# Shaping a helical minibinder for a CheY-like protein

## The starting design

The starting design was a 67-residue minibinder, modelled with two helices lying against a CheY-like chemotaxis protein from Christiangramia. All structures and binding outcomes described here came from computation, and none was measured.

Target sequence: MANPKFDRIFIIDDESIINSIQKLFIQEFFPENSLERYDDSSLALDKLTSLGDEVNEVLIFVDLNMPILSGQQLLDKLQESGIHYNVTVYVLTFSNDVEEVEKIRSHPYVRKVIRKPLTKDKLAELDITNS

Starting binder sequence: MEREEERERRREYRREKREAIIEWLYEMLNIAKKWREELKNGGGGSEKSRELVEKIIKLIEDYLKKT

Structure prediction before any mutation:
């Protein structure tokens, strides 16, 4: 499966320490991209719905269980908003809830649900770099 | 009554999430330390890679020291 060249890359997780560490690991796979990190899923949604016409391909790493707006709710609202760009989503989760995981896995934007931690080996398996 | 059950479930959820985060940090620390050893032994890797791995280790250790 060939991956497009991503214009914008978002990392969304309400736990600041996880966000910080994940950004460092993911940045190594995307050395030329600016990674946009959000601790607040509502602010992330606002940003994602306001991206300009120059944006065509967006990559999102998003946590499933977040307060206020869950990963599921964020993706549902993003879809409802009618974005103009293509989006590829990797859901990162601690969850063992089979029903919850299967529900988000079926979302049209979601490419894969990954159990945390997102290791170097797991990132390499995704084959998402612009090499 | 119903509100108390909800509050108890939220407390349990937060406790479980904190435990999962701590476990995640120890796993990431192990990964970062192995990476640091690879950079030393291989003689490869950029100065940027070496700086990155030290930053990750320090960030995790500082966080864990507080908890």

On binder helix 1, K17 formed a salt bridge with target D14 and a hydrogen bond to the backbone of target N65. Binder A20 and I21 rested on target F94, with I21 also reaching target E15. Binder W24 lay between a target helix (I18, I21 and Q22) and target loops (F94, K116 and P117). Further along, binder E27, M28, I31 and W35 together covered target F25, P117, T119 and K120.

Binder helix 2 followed the same target helix. Binder L52, K55 and I56 gathered around target L24, binder I60 met target I21, and binder L59 and Y63 met target I17.

Each trial mutated the incumbent, the best design up to that point, and was judged against it.

## The surfaces around target F94 and L24

Trial 1 combined A20G and L52E, and affinity was predicted to fall. Glycine at binder position 20 only grazed target F94, where alanine had rested its methyl group. Glutamate at position 52 gave up most of leucine's contact with target L24 and brought a negative charge near target E28. Lost packing, charge repulsion and glycine's poor helix propensity could each have contributed. The starting design remained the incumbent.

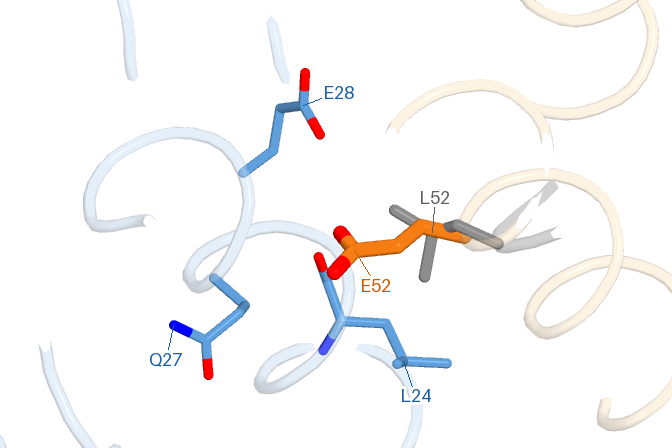
L52E is shown beside target L24, Q27 and E28, with the old side chain in gray, the new one in orange and target residues in blue. These views use one predicted model apiece and draw its polar contacts as dashes; the text counts only contacts that most of the models share.

Trial 2 paired L52F with I60F, and the computed verdict was far worse. The original helix 2 side chains had lain against target L24 and I21, respectively, but the variant could not be placed reliably on the target. Two rigid rings may have been too bulky for these sites, although neither could be blamed individually. Both were discarded.

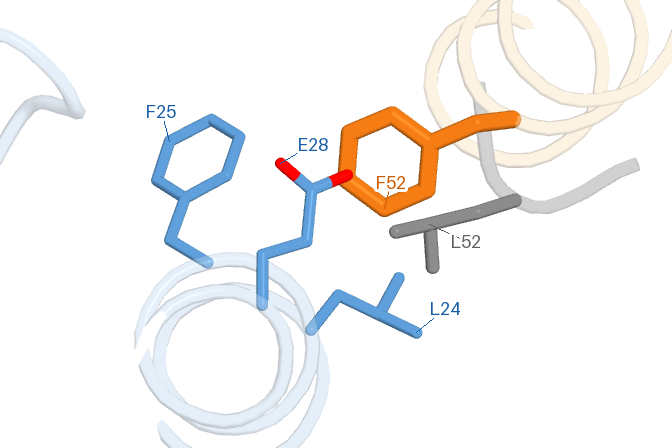
L52F is shown with target L24, F25 and E28.

In trial 3, under A20V and I56K, modelled binding was severely impaired. Again no dependable arrangement of the complex emerged. Binder I56 had contacted target L24 and F25, so lysine plausibly put a charge into a nonpolar patch. Valine at binder position 20, facing target F94, also suits a helix less well than alanine does. Neither mutation was kept.

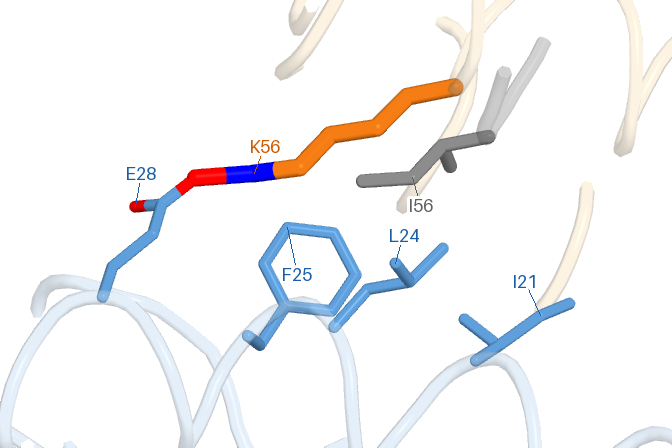
I56K is shown with target I21, L24, F25 and E28.

## The margins of the interface

According to the prediction for trial 4, the variant with Y13H and L25F bound about as well as the incumbent. Binder Y13 had only brushed target N65, whereas histidine hydrogen-bonded to that residue's backbone and also touched target M66 and P67. Phenylalanine at binder position 25 settled against target I17 and I18, a closer fit than leucine had made. However, binder L59 and I60 lost their contacts with target I17 and I21. Gains on one helix may have been offset on the other, and the incumbent stayed.

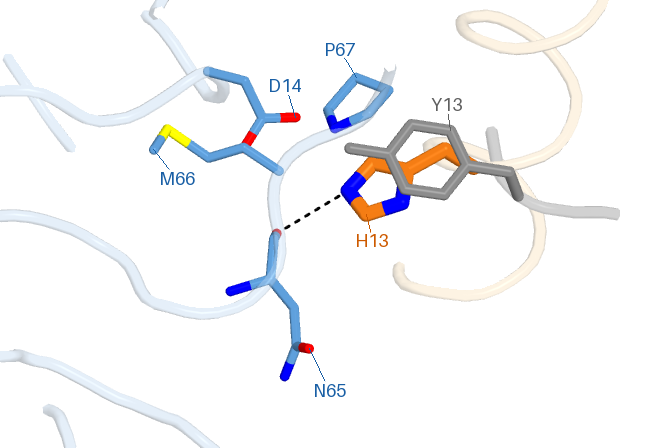
Y13H is shown with target D14, N65, M66 and P67, with the old binder laid onto the new pose.

In the presence of K55R, in trial 5, predicted binding appeared essentially unaffected. Arginine lay against target L24 just as lysine had. Both residues offer a nonpolar stem and a positive tip, which probably made them interchangeable here. Lysine was retained.

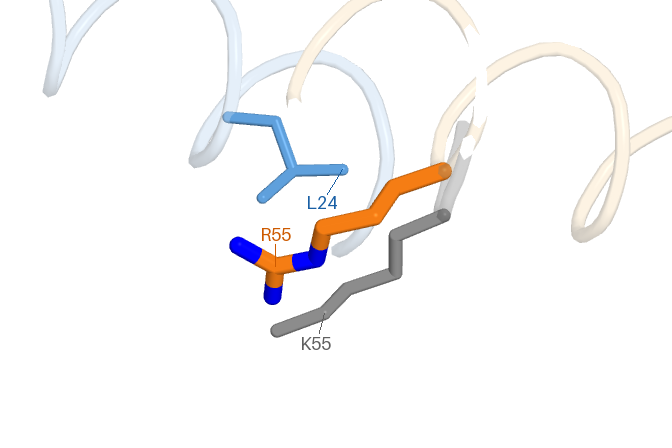
K55R is shown beside target L24.

## Helix 1 and the target loops

Trial 6 brought I21E and I56V, which the model marked as a probable large impairment. Binder I21 had touched target E15 and F94. Its replacement hydrogen-bonded to target S16 and met target I18, but sat close to the like charge of target D14. The shorter valine at binder position 56 kept target F25 and exchanged target L24 for I21. Binder W24 also lost target I21 and Q22, despite new contacts elsewhere on helix 1. Repulsion from the acidic loop was a plausible cause, though it was not isolated, and the pair was rejected.

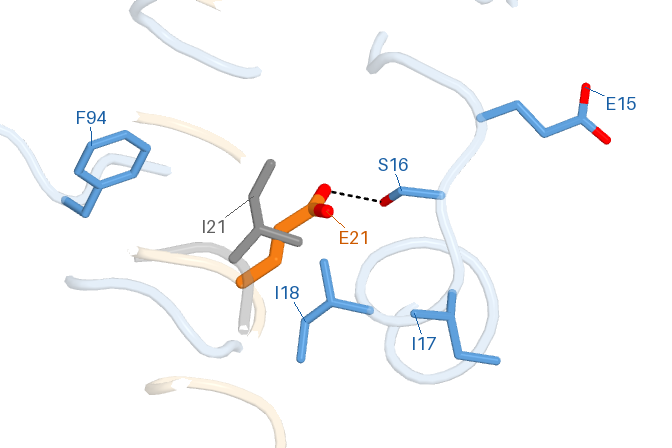
I21E is shown with target E15, S16, I17, I18 and F94.

When the binder carried I21V and K55P, in trial 7, its affinity was expected to drop. Valine kept target E15 but no longer reached target F94. Proline at binder position 55 lost the contact with target L24, and binder W35 came away from target F25. Because proline lacks a backbone hydrogen-bond donor, it may have distorted helix 2. The incumbent was unchanged.

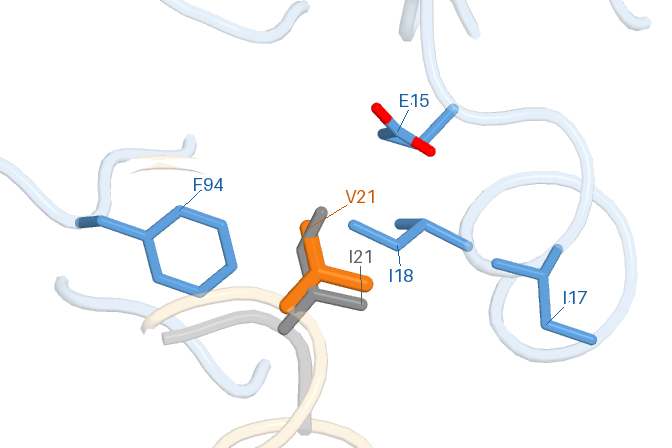
I21V is shown with target E15, I17, I18 and F94.

For Y13L with K17M, in trial 8, the predicted call was worse. Leucine at binder position 13 lost tyrosine's faint contact with target N65. Methionine resembles lysine in shape but has no charged amino group, so binder position 17 lost both the salt bridge to target D14 and the hydrogen bond to target N65. Those polar losses seemed the likelier explanation, and neither mutation was carried forward.

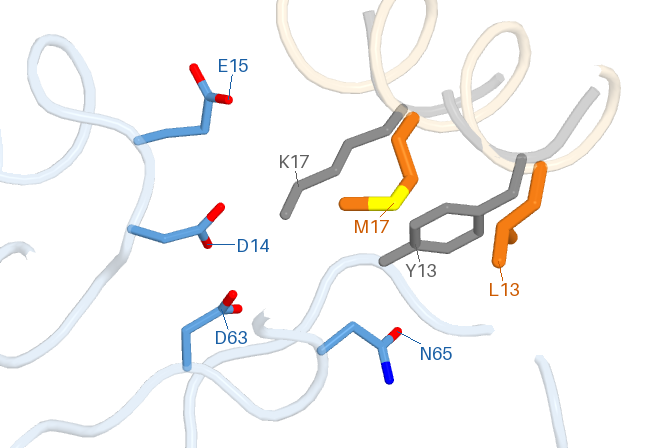
K17M and Y13L are shown with target D14, E15, D63 and N65.

Under I21M and W24F, in trial 9, computed binding was weakened. Methionine at binder position 21 kept target E15 and added target I17 and I18, but left target F94. Phenylalanine at binder position 24 preserved tryptophan's contacts except that with target Q22. Both replacements were hydrophobic, which suggested that nonpolar character alone did not ensure a good fit. Both were dropped.

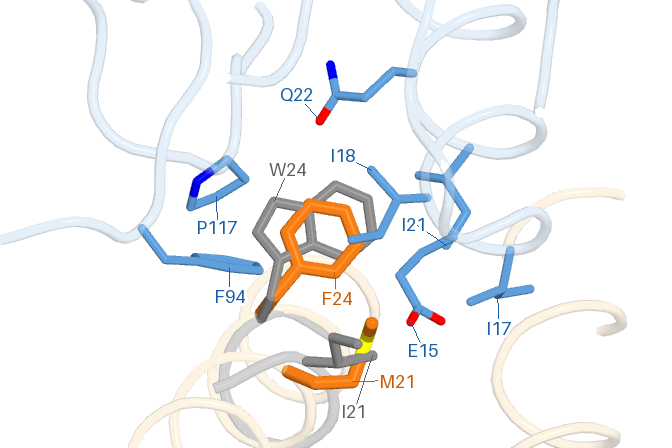
W24F and I21M are shown with target E15, I17, I18, I21, Q22, F94 and P117.

In trial 10, the variant with I21T and L59S was predicted to bind worse than the incumbent. Threonine touched target E15 and I18 but, like the earlier replacements of binder I21, missed target F94. Serine at binder position 59 scarcely reached target I17, although binder Y13 gained contact with target N65. These smaller, more polar side chains probably covered less nonpolar surface, and they were not adopted.

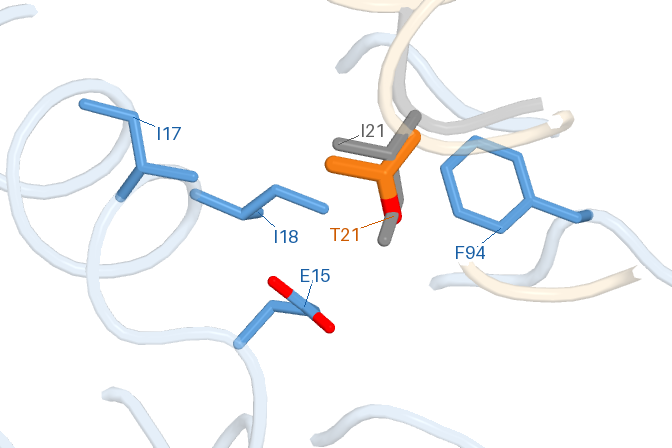
I21T is shown with target E15, I17, I18 and F94.

## Contacts with target I21, D14 and L24

With I60M alone, in trial 11, modelled binding appeared diminished. Methionine still rested on target I21, so the contacts did not explain the result. Its greater flexibility may have made it a poorer fit than the branched isoleucine, which stayed.

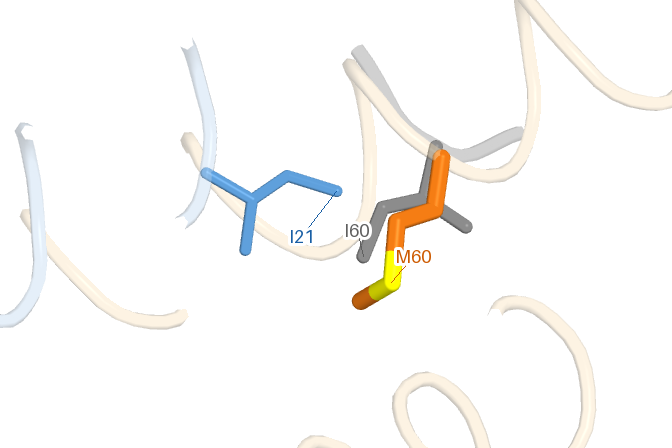
I60M is shown beside target I21.

Trial 12 made the mutation K17G, a probable impairment in the prediction. Without a side chain, binder position 17 lost its bonds to target D14 and N65 and made no lasting contact. Glycine may also have loosened helix 1, but the result agreed with trial 8, where helix-friendly methionine had lost the same bonds. Lysine was kept.

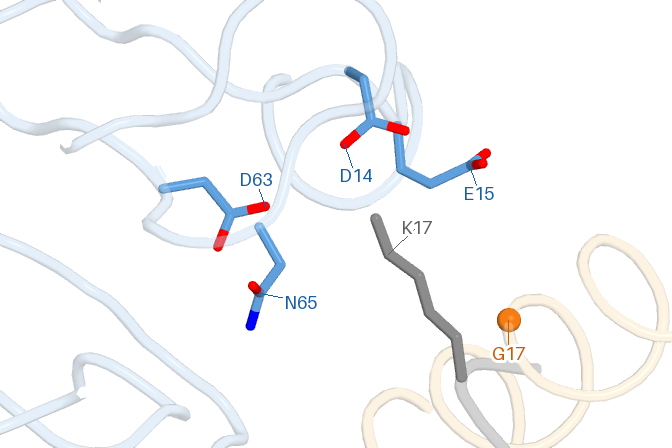
K17G is shown with target D14, E15, D63 and N65.

Once the binder carried L52R, in trial 13, its predicted affinity rose sharply. Arginine preserved leucine's contact with target L24, extended to target Q27 and formed a salt bridge with target E28. Elsewhere, binder I31 gained target P117 and binder E38 paired with target K120, while binder L59 lost target I17.

Arginine seemed to suit this site because its stem could cover a nonpolar residue while its tip reached an acid. That reading also fitted the poorer variants containing L52E, which had the opposite charge, and L52F, which had none. The L52R variant became the incumbent.

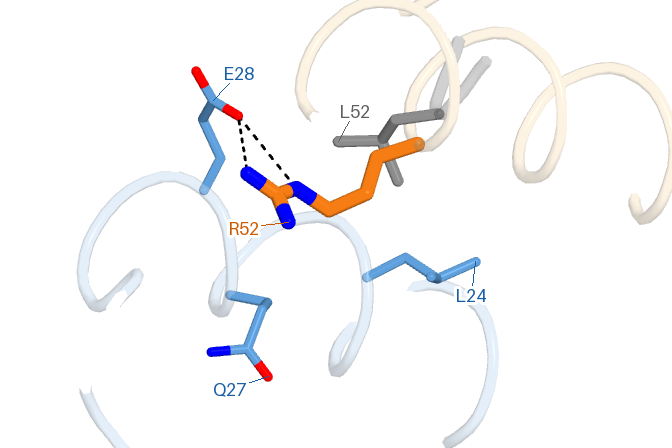
L52R is shown with target L24, Q27 and E28.

## Along the length of helix 1

Trial 14 added L25F and W35I, and the model's call was far worse. The complex could no longer be modelled with confidence. In the incumbent, binder L25 had lightly touched target I17 and I21, while binder W35 had lain across target F25 and E28. Since L25F had been tolerated in trial 4, losing the broad tryptophan ring was the likelier cause, although the background and partner mutation differed. Neither was retained.

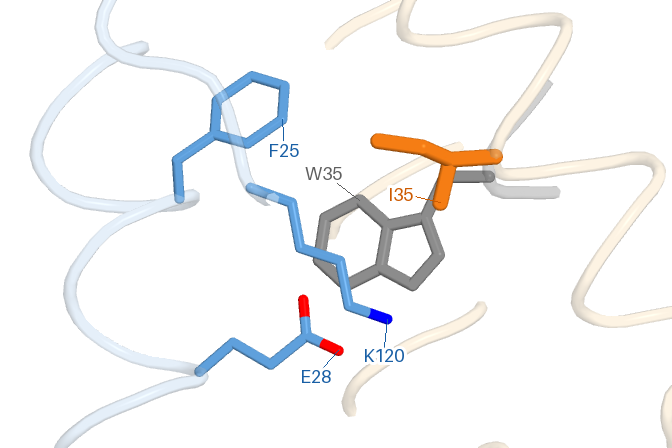
W35I is shown with target F25, E28 and K120.

Under A20E and W24Q, in trial 15, predicted binding was improved. Glutamate at binder position 20 rested on target F94, as alanine had. Glutamine at position 24 kept target I18, F94, K116 and P117 but released target I21 and Q22. Around them, binder E23 gained target F94, binder L25 gained target I18, and binder M28 gained target I21. The contacts that binder I31 and E38 had acquired in trial 13 disappeared.

A slimmer residue at position 24 may have let its neighbours settle closer. Yet the variant containing W24F had fared worse, so shrinking that side chain was no guarantee, and the credit belonged to the pair. Both mutations joined L52R in the new incumbent.

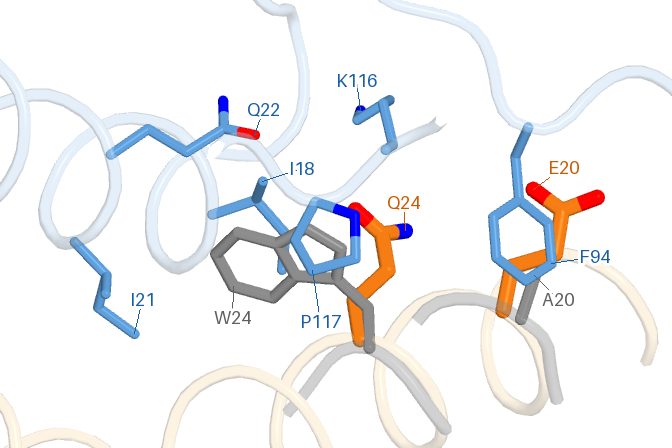
W24Q and A20E are shown with target I18, I21, Q22, F94, K116 and P117.

In trial 16, the R7T variant was computed to bind much like the incumbent. Neither arginine nor threonine at this early position in helix 1 made a persistent contact with the target, which probably explained the indifference. The mutation was not kept.

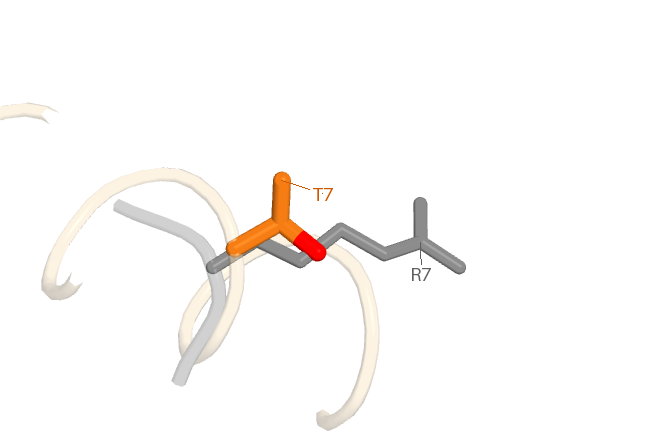
R7T is shown with no target residue close enough to be drawn.

## What the target wants from a binder

The best design carried A20E, W24Q and L52R. It was predicted to bind far better than the starting design, with a confidently modelled interface.

Final binder sequence: MEREEERERRREYRREKREEIIEQLYEMLNIAKKWREELKNGGGGSEKSRERVEKIIKLIEDYLKKT

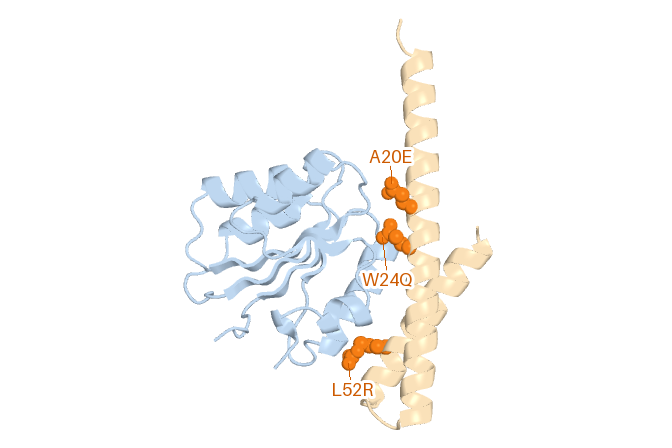
The whole final complex is shown with the target in pale blue, the binder in pale orange and the side chains that differ from the start as orange spheres.

The predictions favored nonpolar cover for target I17, I18, I21, L24 and F25, supplied by binder L25, M28, I31, W35, I56, I60 and Y63. Isoleucine was preferred to methionine at position 60, and results from paired mutations supported keeping isoleucine at 21 and 56 and tryptophan at 35.

At the edge of that patch, the clearest preference was for arginine at binder position 52, spanning target L24 and E28. Either lysine or arginine served at 55. Lysine was also favored at 17, beside the target's acidic loop, although in the final model it lay against target E15 and no longer bridged to D14. Near target F94 and P117, binder E20 and Q24 were favored together, so this region did not require an aromatic partner.

The predictions argued against glycine at binder position 17. Less directly, because the mutations came in pairs, they discouraged acids at 21 and 52, a charge at 56, aromatic rings at both 52 and 60, and glycine or proline at the helical contact positions 20 and 55.